The target is a DUF3006 domain-containing protein from Bacillota: MNNYWQTETPVVATSAKNVLRWFPKAGRLQVSLPDWTGGNGKTNPGKTVTLNVEALRESEDVEAARRIFREILESLE

The starting binder is a nanobody (VHH): EVQLVESGGGVVQPGRSLRLSCAASGFPIKVYYMHWVRQAPGKGLEWIGWILSKKLINYNPSLKSLVTISRDDSTNTLYLQMNSLRAEDTAIYYCARQAYSDDGSYMDYWGKGTLVTVSS

Folding the sequences together gives this model.
């Protein structure tokens, strides 16, 4: 298998509410809820949405995307 | 190349304890959900638990009182401590790495397993 999530080790940040997995070579940011355990011995993956950074870069709306990430970064300082 | 190698299995008497190891290479275990799963003879897979960090560990509720999962990031090794072993704990024990695709997850690499036989 040759999928990016198998071949590239992500940079990972975790919180109580989200797990971020950044794959810089692939240009993918995975945003997940944390995994959770249900009854009857089952584990459930957190829902995941993957941002395609290349698609954002090529978007007509790229300046709004840049503003979003700039403001998020400022909020983390 | 990604590899997972379990060890520490063998024949043990009921009531005893056993620690299994899973040596990982080709990736750092500290950035993945790492799982222990077992398969008793003639049965399906039974999930034991996962670890993401020292503070983020979850267990199958039916096994929670009997097992402890830990890891050593410096040796890239995952551990399963099992206590008060019973005949029904006889199984092949696997470690597995969880991967997240664009919108889901699955276990993308598994070890070959280590056999634990609990027998008097």
């Amino acid at each position: 298998m040759n999928n990016y999530w198998q071949t590239e080790t992500p940079v990972v940040a975790t919180s109580a509410k989200n797990v971020l997995r950044w794959f810089p070579k692939a240009g993918r940011l995975q945003v997940s809820l944390p995994d959770w355990t249900g009854g009857n011995g089952k584990t459930n993956p957190g829902k995941t949405v993957t941002l395609n950074v290349e698609a954002l870069r090529e978007s007509e709306d790229v300046e709004a995307a840049r503003r979003i990430f700039r403001e998020i970064l400022e909020s983390l300082e | 190349e990604v590899q997972l190698v379990e060890s520490g299995g063998g024949v043990v008497q009921p009531g005893r304890s056993l620690r299994l190891s899973c040596a990982a290479s080709g990736f750092p275990i500290k950035v993945y959900y790492m799982h222990w799963v077992r398969q008793a003879p003639g049965k399906g897979l039974e999930w034991i638990g996962w670890i993401l960090s020292k503070k983020l560990i979850n267990y199958n509720p039916s096994l929670k009182s009997l097992v402890t999962i830990s890891r050593d990031d410096s040796t890239n090794t995952l551990y399963l401590q099992m206590n008060s072993l019973r005949a029904e704990d006889t199984a092949i024990y696997y470690c597995a790495r969880q991967a997240y695709s664009d919108d889901g997850s699955y276990m993308d690499y598994w070890g070959k397993g280590t056999l634990v036989t609990v027998s008097s």

The site spans the target's helical Y4, W5 and Q6, strand residues including V12, R21, Q30, T37 and T43, and loop residues including T9, D35 and P45. The nanobody meets it with its binding loops (CDR1, CDR2 and CDR3) and part of its framework. Residues are numbered sequentially along each chain, not by an antibody scheme.

All structures and binding effects here are computed, not measured. Each variant is built on the best design so far, the incumbent, and compared with it.

## Variant 1

What does S101->M/D108->Q do? In CDR3, S101 rests against target W5 and hydrogen-bonds through its backbone to target Q30, while D108 lies against target Q6.

Prediction: The effect is negative, and the starting design remains the incumbent. The variant cannot be placed reliably on the target. Methionine may be too long for the space beside W5, but the lost charge at 108 could also matter.

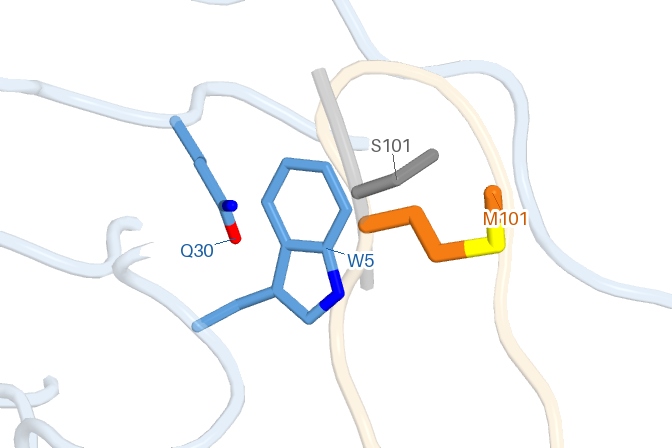
S101->M is shown beside target W5 and Q30, with the old side chain gray, the new one orange and target residues blue. In every panel, a dashed line is a polar contact in that particular model; the description keeps to bonds found in a majority of the models.

## Variant 2

How does N58->S/S101->G fare? N58 in CDR2 hydrogen-bonds to target T37, and S101 contacts target W5 and Q30.

Prediction: The pair has a positive effect and is carried forward. S58 keeps the T37 bond with a shorter side chain, while G101 only grazes W5 and Q30. Binder D102 gives up target T50 to pack on W5, and binder S105 now meets target P45. Glycine may let CDR3 settle differently, though neither mutation is tested alone.

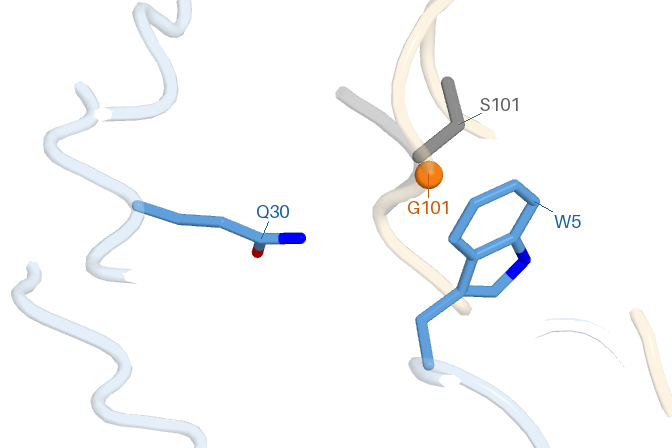
S101->G is shown with target W5 and Q30.

## Variant 3

What follows from Y33->H/D102->W? Y33 in CDR1 packs against target D35 and hydrogen-bonds to its backbone. D102 in CDR3 hydrogen-bonds to target Y4 and leans on target W5.

Prediction: The effect is strongly negative, with no dependable model of the complex. Histidine may fall short of the backbone that the tyrosine hydroxyl reaches, and tryptophan may crowd the target helix.

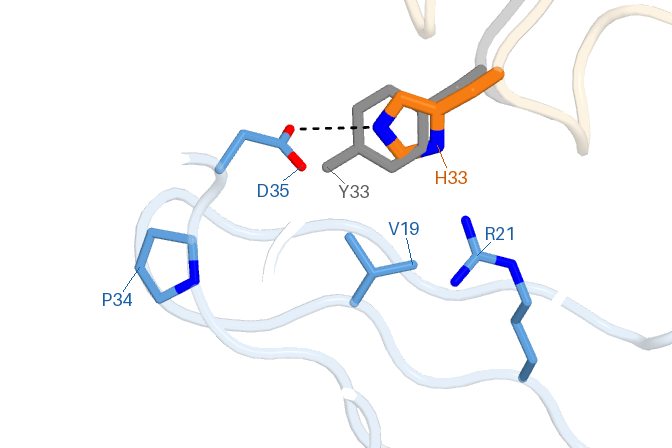
Y33->H appears among target V19, R21, P34 and D35.

## Variant 4

What is the effect of K30->S/S53->T/G101->T? Neither K30 in CDR1 nor S53 in CDR2 touches the target consistently, and G101 only brushes target W5 and Q30.

Prediction: The effect is positive, making this the incumbent. T101 packs on W5 and restores the backbone bond to Q30, T53 just reaches target T14, and binder S30 makes no lasting contact. Binder D102 returns from W5 to target T50, while binder W50 loses packing on target T43. Threonine plausibly offers the W5 ring a compact surface, although the other mutations may contribute.

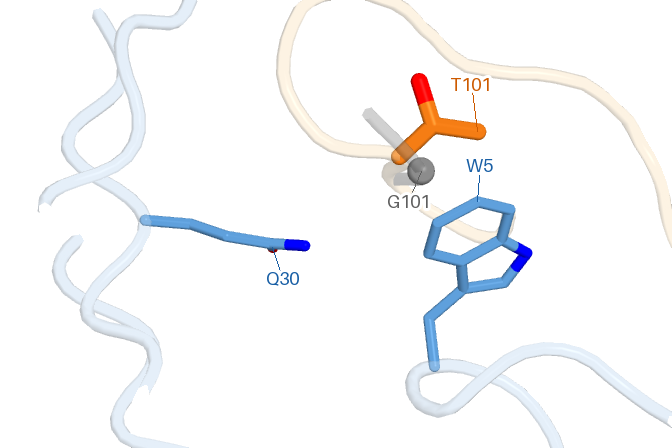
G101->T is drawn next to target W5 and Q30.

## Variant 5

How does W50->Q/D102->S compare? W50 in CDR2 packs on target D35 and hydrogen-bonds to target T43. Binder D102 bonds to target Y4 and holds target T50 through packing and a backbone hydrogen bond.

Prediction: A large negative effect leaves the incumbent in place. No trustworthy pose emerges. Glutamine can donate a hydrogen bond but lacks tryptophan's broad face, and serine may be too short to reach Y4.

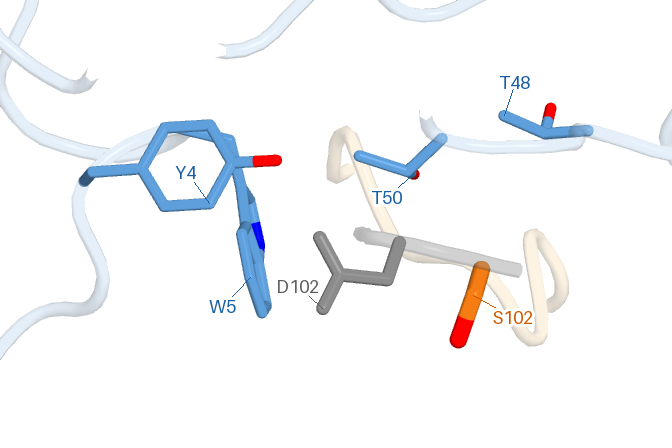
D102->S is shown with target Y4, W5, T48 and T50.

## Variant 6

What happens with S30->R/K54->G/T101->G? S30 in CDR1 and K54 in CDR2 have no persistent target contacts, whereas T101 engages target W5 and Q30.

Prediction: The effect is strongly negative. Binder R30 and G54 gain no stable contact, and G101 only skims its neighbours. Binder D102 trades target T50 for W5, and binder Y100 loses a hydrogen bond to the backbone of target G46. Since glycine at 101 is part of the improvement in variant 2, these contacts do not fully explain the drop.

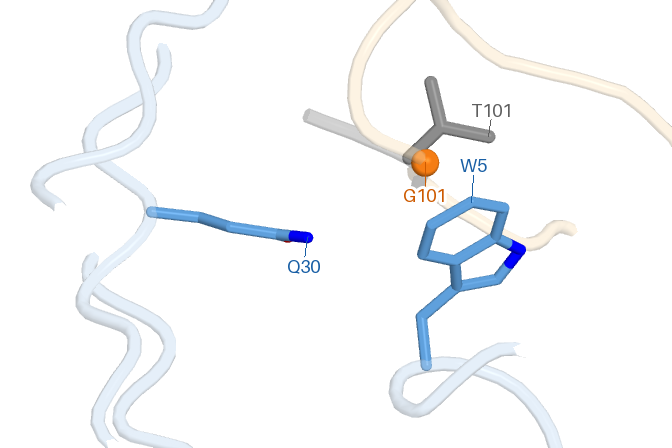
T101->G appears beside target W5 and Q30.

## Variant 7

What does D103->Q/S105->M do? Both positions are in CDR3, where D103 lightly touches target T48 and S105 lightly touches target P45.

Prediction: Together they have a strongly negative effect, and the binder's placement becomes uncertain. Such faint original contacts explain little. The small polar residues may support the loop's shape, or their longer replacements may not fit.

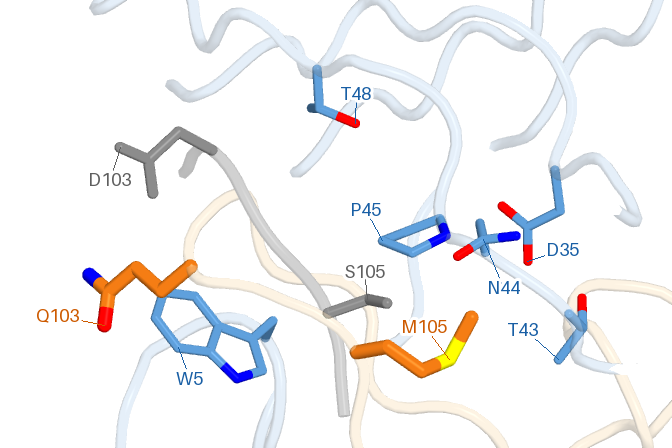
D103->Q/S105->M is shown with nearby target residues, including D35, P45 and T48.

## Variant 8

How does T53->S/Y100->F/T101->S fare? T53 grazes target T14, and T101 contacts target W5 and Q30. Y100 in CDR3 packs on target R21, P45 and T48, hydrogen-bonds to target D35 and the G46 backbone, and bonds through its own backbone to Q30.

Prediction: The effect is strongly negative, and no reliable pose is found. Phenylalanine keeps the ring but cannot make tyrosine's side-chain hydrogen bonds. That is a plausible cause, though each threonine also loses a methyl group.

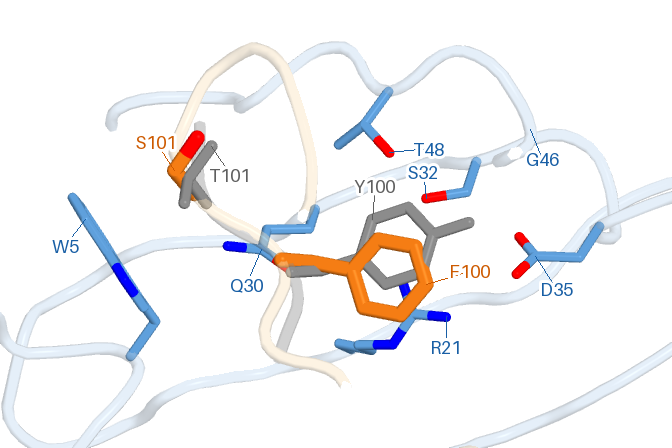
Y100->F/T101->S is drawn with target residues including W5, R21, Q30, D35 and G46.

## Variant 9

What comes of V31->F/L52->D/R97->Y? V31 in CDR1 packs on target V12. L52 in CDR2 brushes target T14 and V19, and R97 in CDR3 brushes target W5 and Q6.

Prediction: The result is a large negative effect, without a well-defined complex. Phenylalanine may overfill the space at V12, and aspartate would bring a charge near nonpolar V19. The share due to R97->Y is unknown.

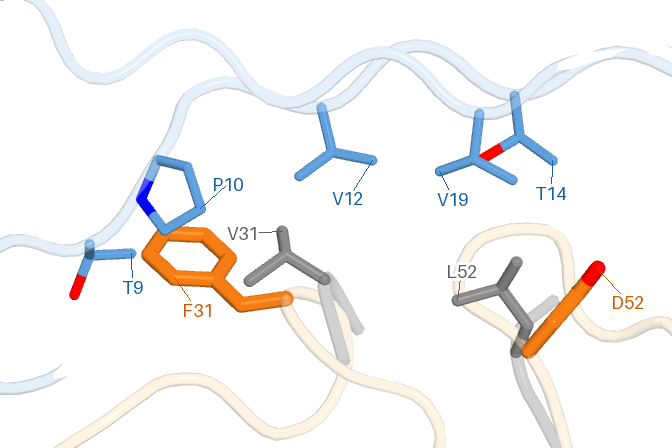
V31->F/L52->D is laid onto the incumbent's pose near target T9, P10, V12, T14 and V19.

## Variant 10

What is the effect of Y32->N/W50->S? Y32 in CDR1 skims target E8, T9 and P10, while binder W50 contacts target D35 and T43.

Prediction: It is strongly negative, and the modelled arrangement is unreliable. Both aromatic rings give way to small polar groups. Serine probably cannot span D35 and T43, and Y32 may also help shape CDR1.

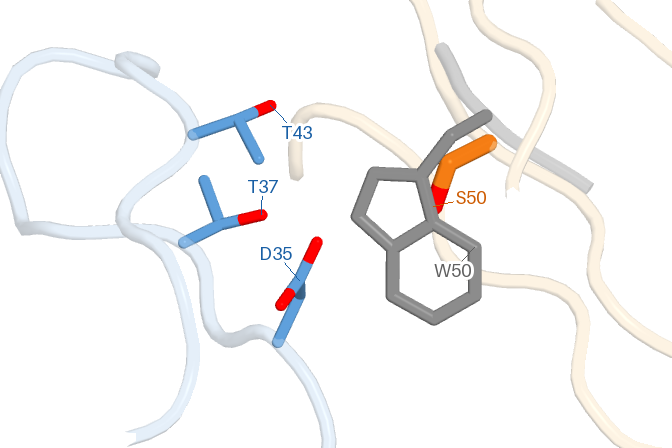
W50->S is shown with target D35, T37 and T43.

## Variant 11

How does T101->M/D102->M compare? T101 sits against target W5 and bonds to target Q30, and D102 bonds to target Y4 and T50.

Prediction: The effect is negative by a wide margin, with no convincing pose. As in variant 1, methionine at 101 may crowd this turn of CDR3, though both variants carry another mutation. Here the carboxylate that bonds to Y4 also disappears.

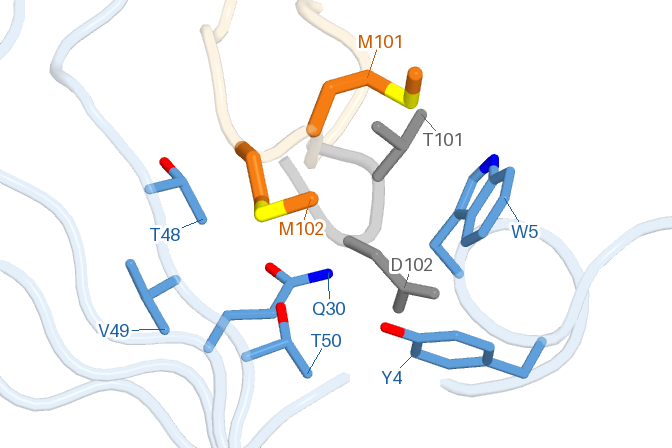
T101->M/D102->M is overlaid on the incumbent's pose beside target residues including Y4, W5, Q30 and T50.

## Variant 12

What happens with P28->S/W50->Y/T53->Q? P28 in CDR1 rests on target T9, binder W50 contacts target D35 and T43, and binder T53 just reaches target T14.

Prediction: These mutations have a strongly negative effect and leave the pose unresolved. Tyrosine is aromatic but may not reproduce tryptophan's shape and hydrogen-bond geometry. Losing proline could also loosen CDR1.

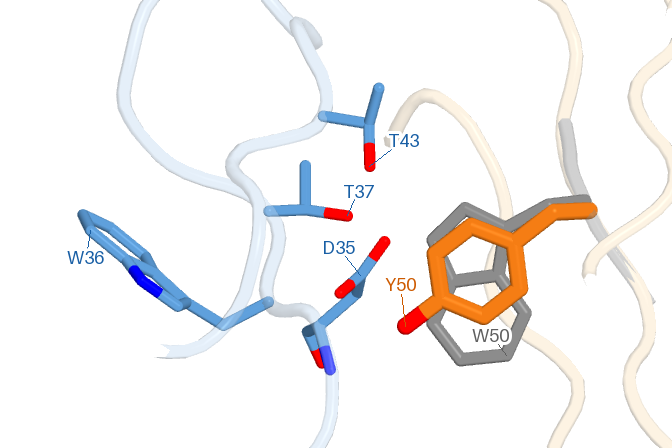
W50->Y appears with target D35, W36, T37 and T43.

## Variant 13

What does V31->L/Q98->E do? V31 lies against target V12, and Q98 in CDR3 hydrogen-bonds to target D35.

Prediction: The effect is strongly negative, and new contacts cannot be assigned with confidence. Glutamine's amide can donate a hydrogen bond to aspartate, whereas glutamate would probably repel it. The larger leucine may add a poor fit at V12.

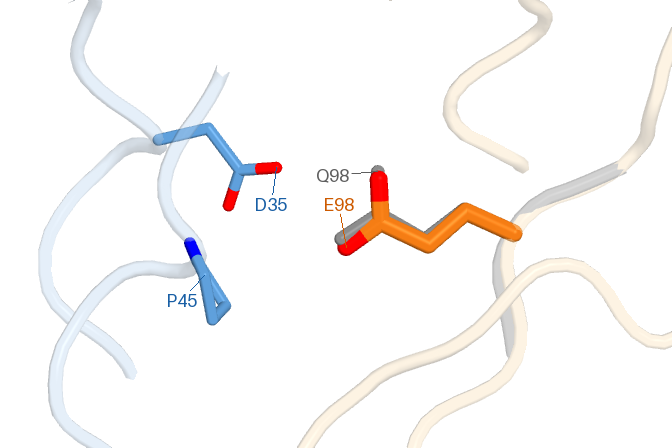
Q98->E is laid onto the incumbent's pose beside target D35 and P45.

## Variant 14

What follows from A99->V/T101->G? In CDR3, A99 only grazes target W5, while T101 packs on that ring and bonds through its backbone to target Q30.

Prediction: The effect is positive, and both mutations join the incumbent. V99 now packs on W5, as does binder D102, while G101 scarcely touches it. Binder R97 hydrogen-bonds to the backbone of target Q6, and binder D108 packs on Q6. The bonds from D102 to target Y4 and T50 are lost, as is that from binder Y100 to target G46.

Variant 6 makes the same T101->G change in the same incumbent and fares much worse, so the accompanying mutations matter. Valine plausibly takes over the nonpolar contact with W5, making threonine dispensable.

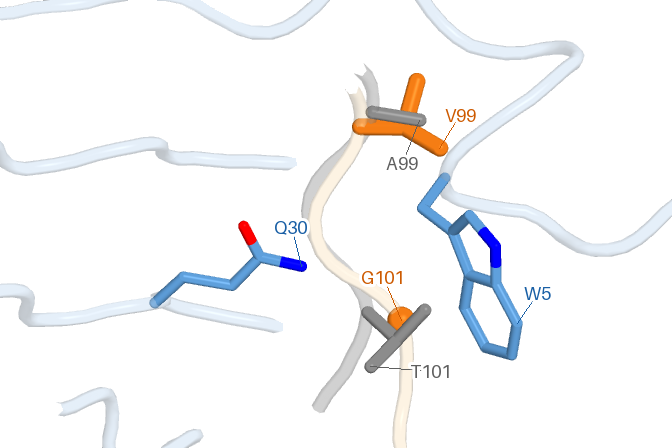
A99->V/T101->G is shown with target W5 and Q30.

## Variant 15

How does Y33->K/S58->Y/Y100->R fare? Y33 contacts target D35, and S58 bonds to target T37. Y100 packs on target R21, P45 and T48 and bonds to target Q30 and D35.

Prediction: The effect is strongly negative, and no credible pose results. Positive charges might seem suited to D35, but flexible chains probably replace the rings poorly, and arginine could repel R21. Tyrosine at 58 may also be too bulky.

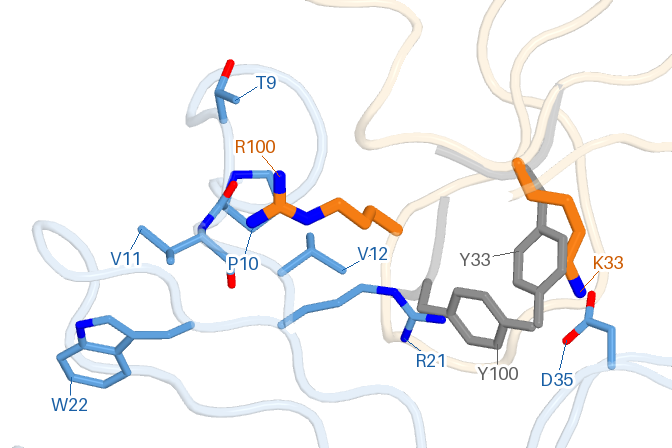
Y33->K/Y100->R is overlaid on the incumbent's pose with target residues including V12, R21, W22 and D35.

## Variant 16

What comes of S58->T/D102->E? S58 hydrogen-bonds to target T37, and D102 rests against target W5.

Prediction: The incumbent stays, as the effect is negative. E102 still packs on W5, but T58 merely brushes T37, without the hydrogen bond. Binder Y100 loses packing on target P45 and T48, and binder S105 also loses its packing on P45. Each side chain grows by just one carbon, which may be enough to shift the fit.

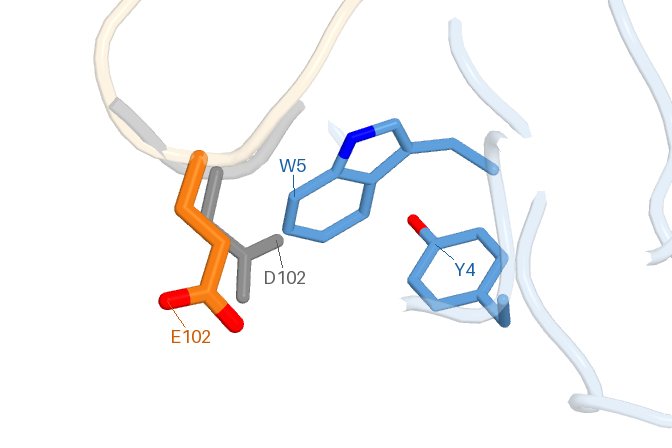
D102->E is drawn beside target Y4 and W5.

## Variant 17

What is the effect of Y100->I/S105->N? Y100 lies against target R21, P45 and T48 and bonds to target Q30 and D35. S105 packs on P45.

Prediction: The effect is large and negative. I100 packs on R21, Q30 and T48 and keeps the backbone bond to Q30, but loses the D35 bond and the P45 contact. N105 still meets P45, which suggests, without isolating it, that losing tyrosine is the main cost.

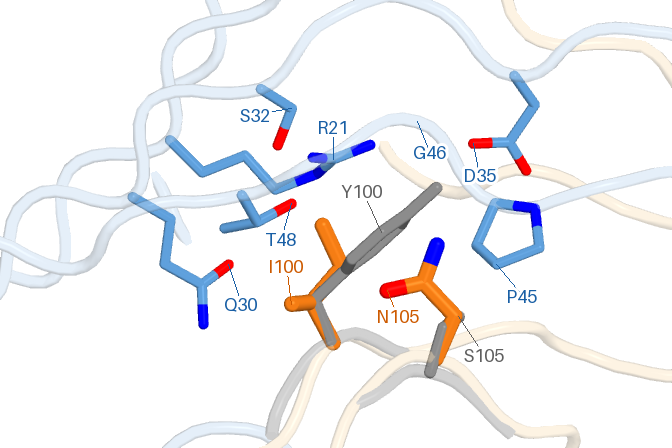
Y100->I/S105->N appears with target residues including R21, Q30, D35, P45 and T48.

## The resulting design

The best design is variant 14: EVQLVESGGGVVQPGRSLRLSCAASGFPISVYYMHWVRQAPGKGLEWIGWILTKKLISYNPSLKSLVTISRDDSTNTLYLQMNSLRAEDTAIYYCARQVYGDDGSYMDYWGKGTLVTVSS

It carries K30->S/S53->T/N58->S/A99->V/S101->G and is predicted to be far better than the start. Confidence in its modelled interface is moderate.

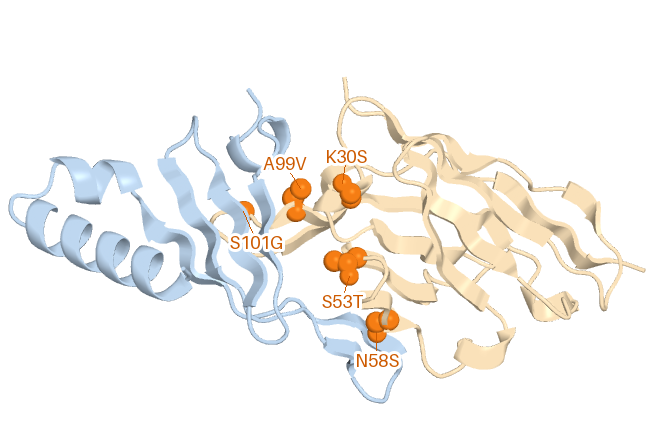
The whole final complex is shown with the target pale blue, the binder pale orange and side chains that differ from the start as orange spheres.

## What this target wants

The predictions favor aromatic side chains and neutral hydrogen-bond donors around target D35, supplied by binder Y33, W50, Q98 and Y100. Every variant that alters one of these fares far worse, although none changes it alone.

At the target helix, they favor compact nonpolar packing on W5, from binder T101 or, in the best design, V99 paired with G101. Binder D102 and Y106 also engage W5, while R97 and D108 hydrogen-bond to target Q6. Elsewhere, a small polar serine at binder position 58 suits target T37, binder P28 and V31 rest on target T9 and V12, and framework W47 covers target T37 and G41 to T43.

With the caution that all mutations come in combinations, the predictions argue against an acidic side chain facing target D35, against replacing the surrounding rings even with other aromatics, and against extra bulk at binder positions 31, 58, 102 and 105 or a long side chain at 101.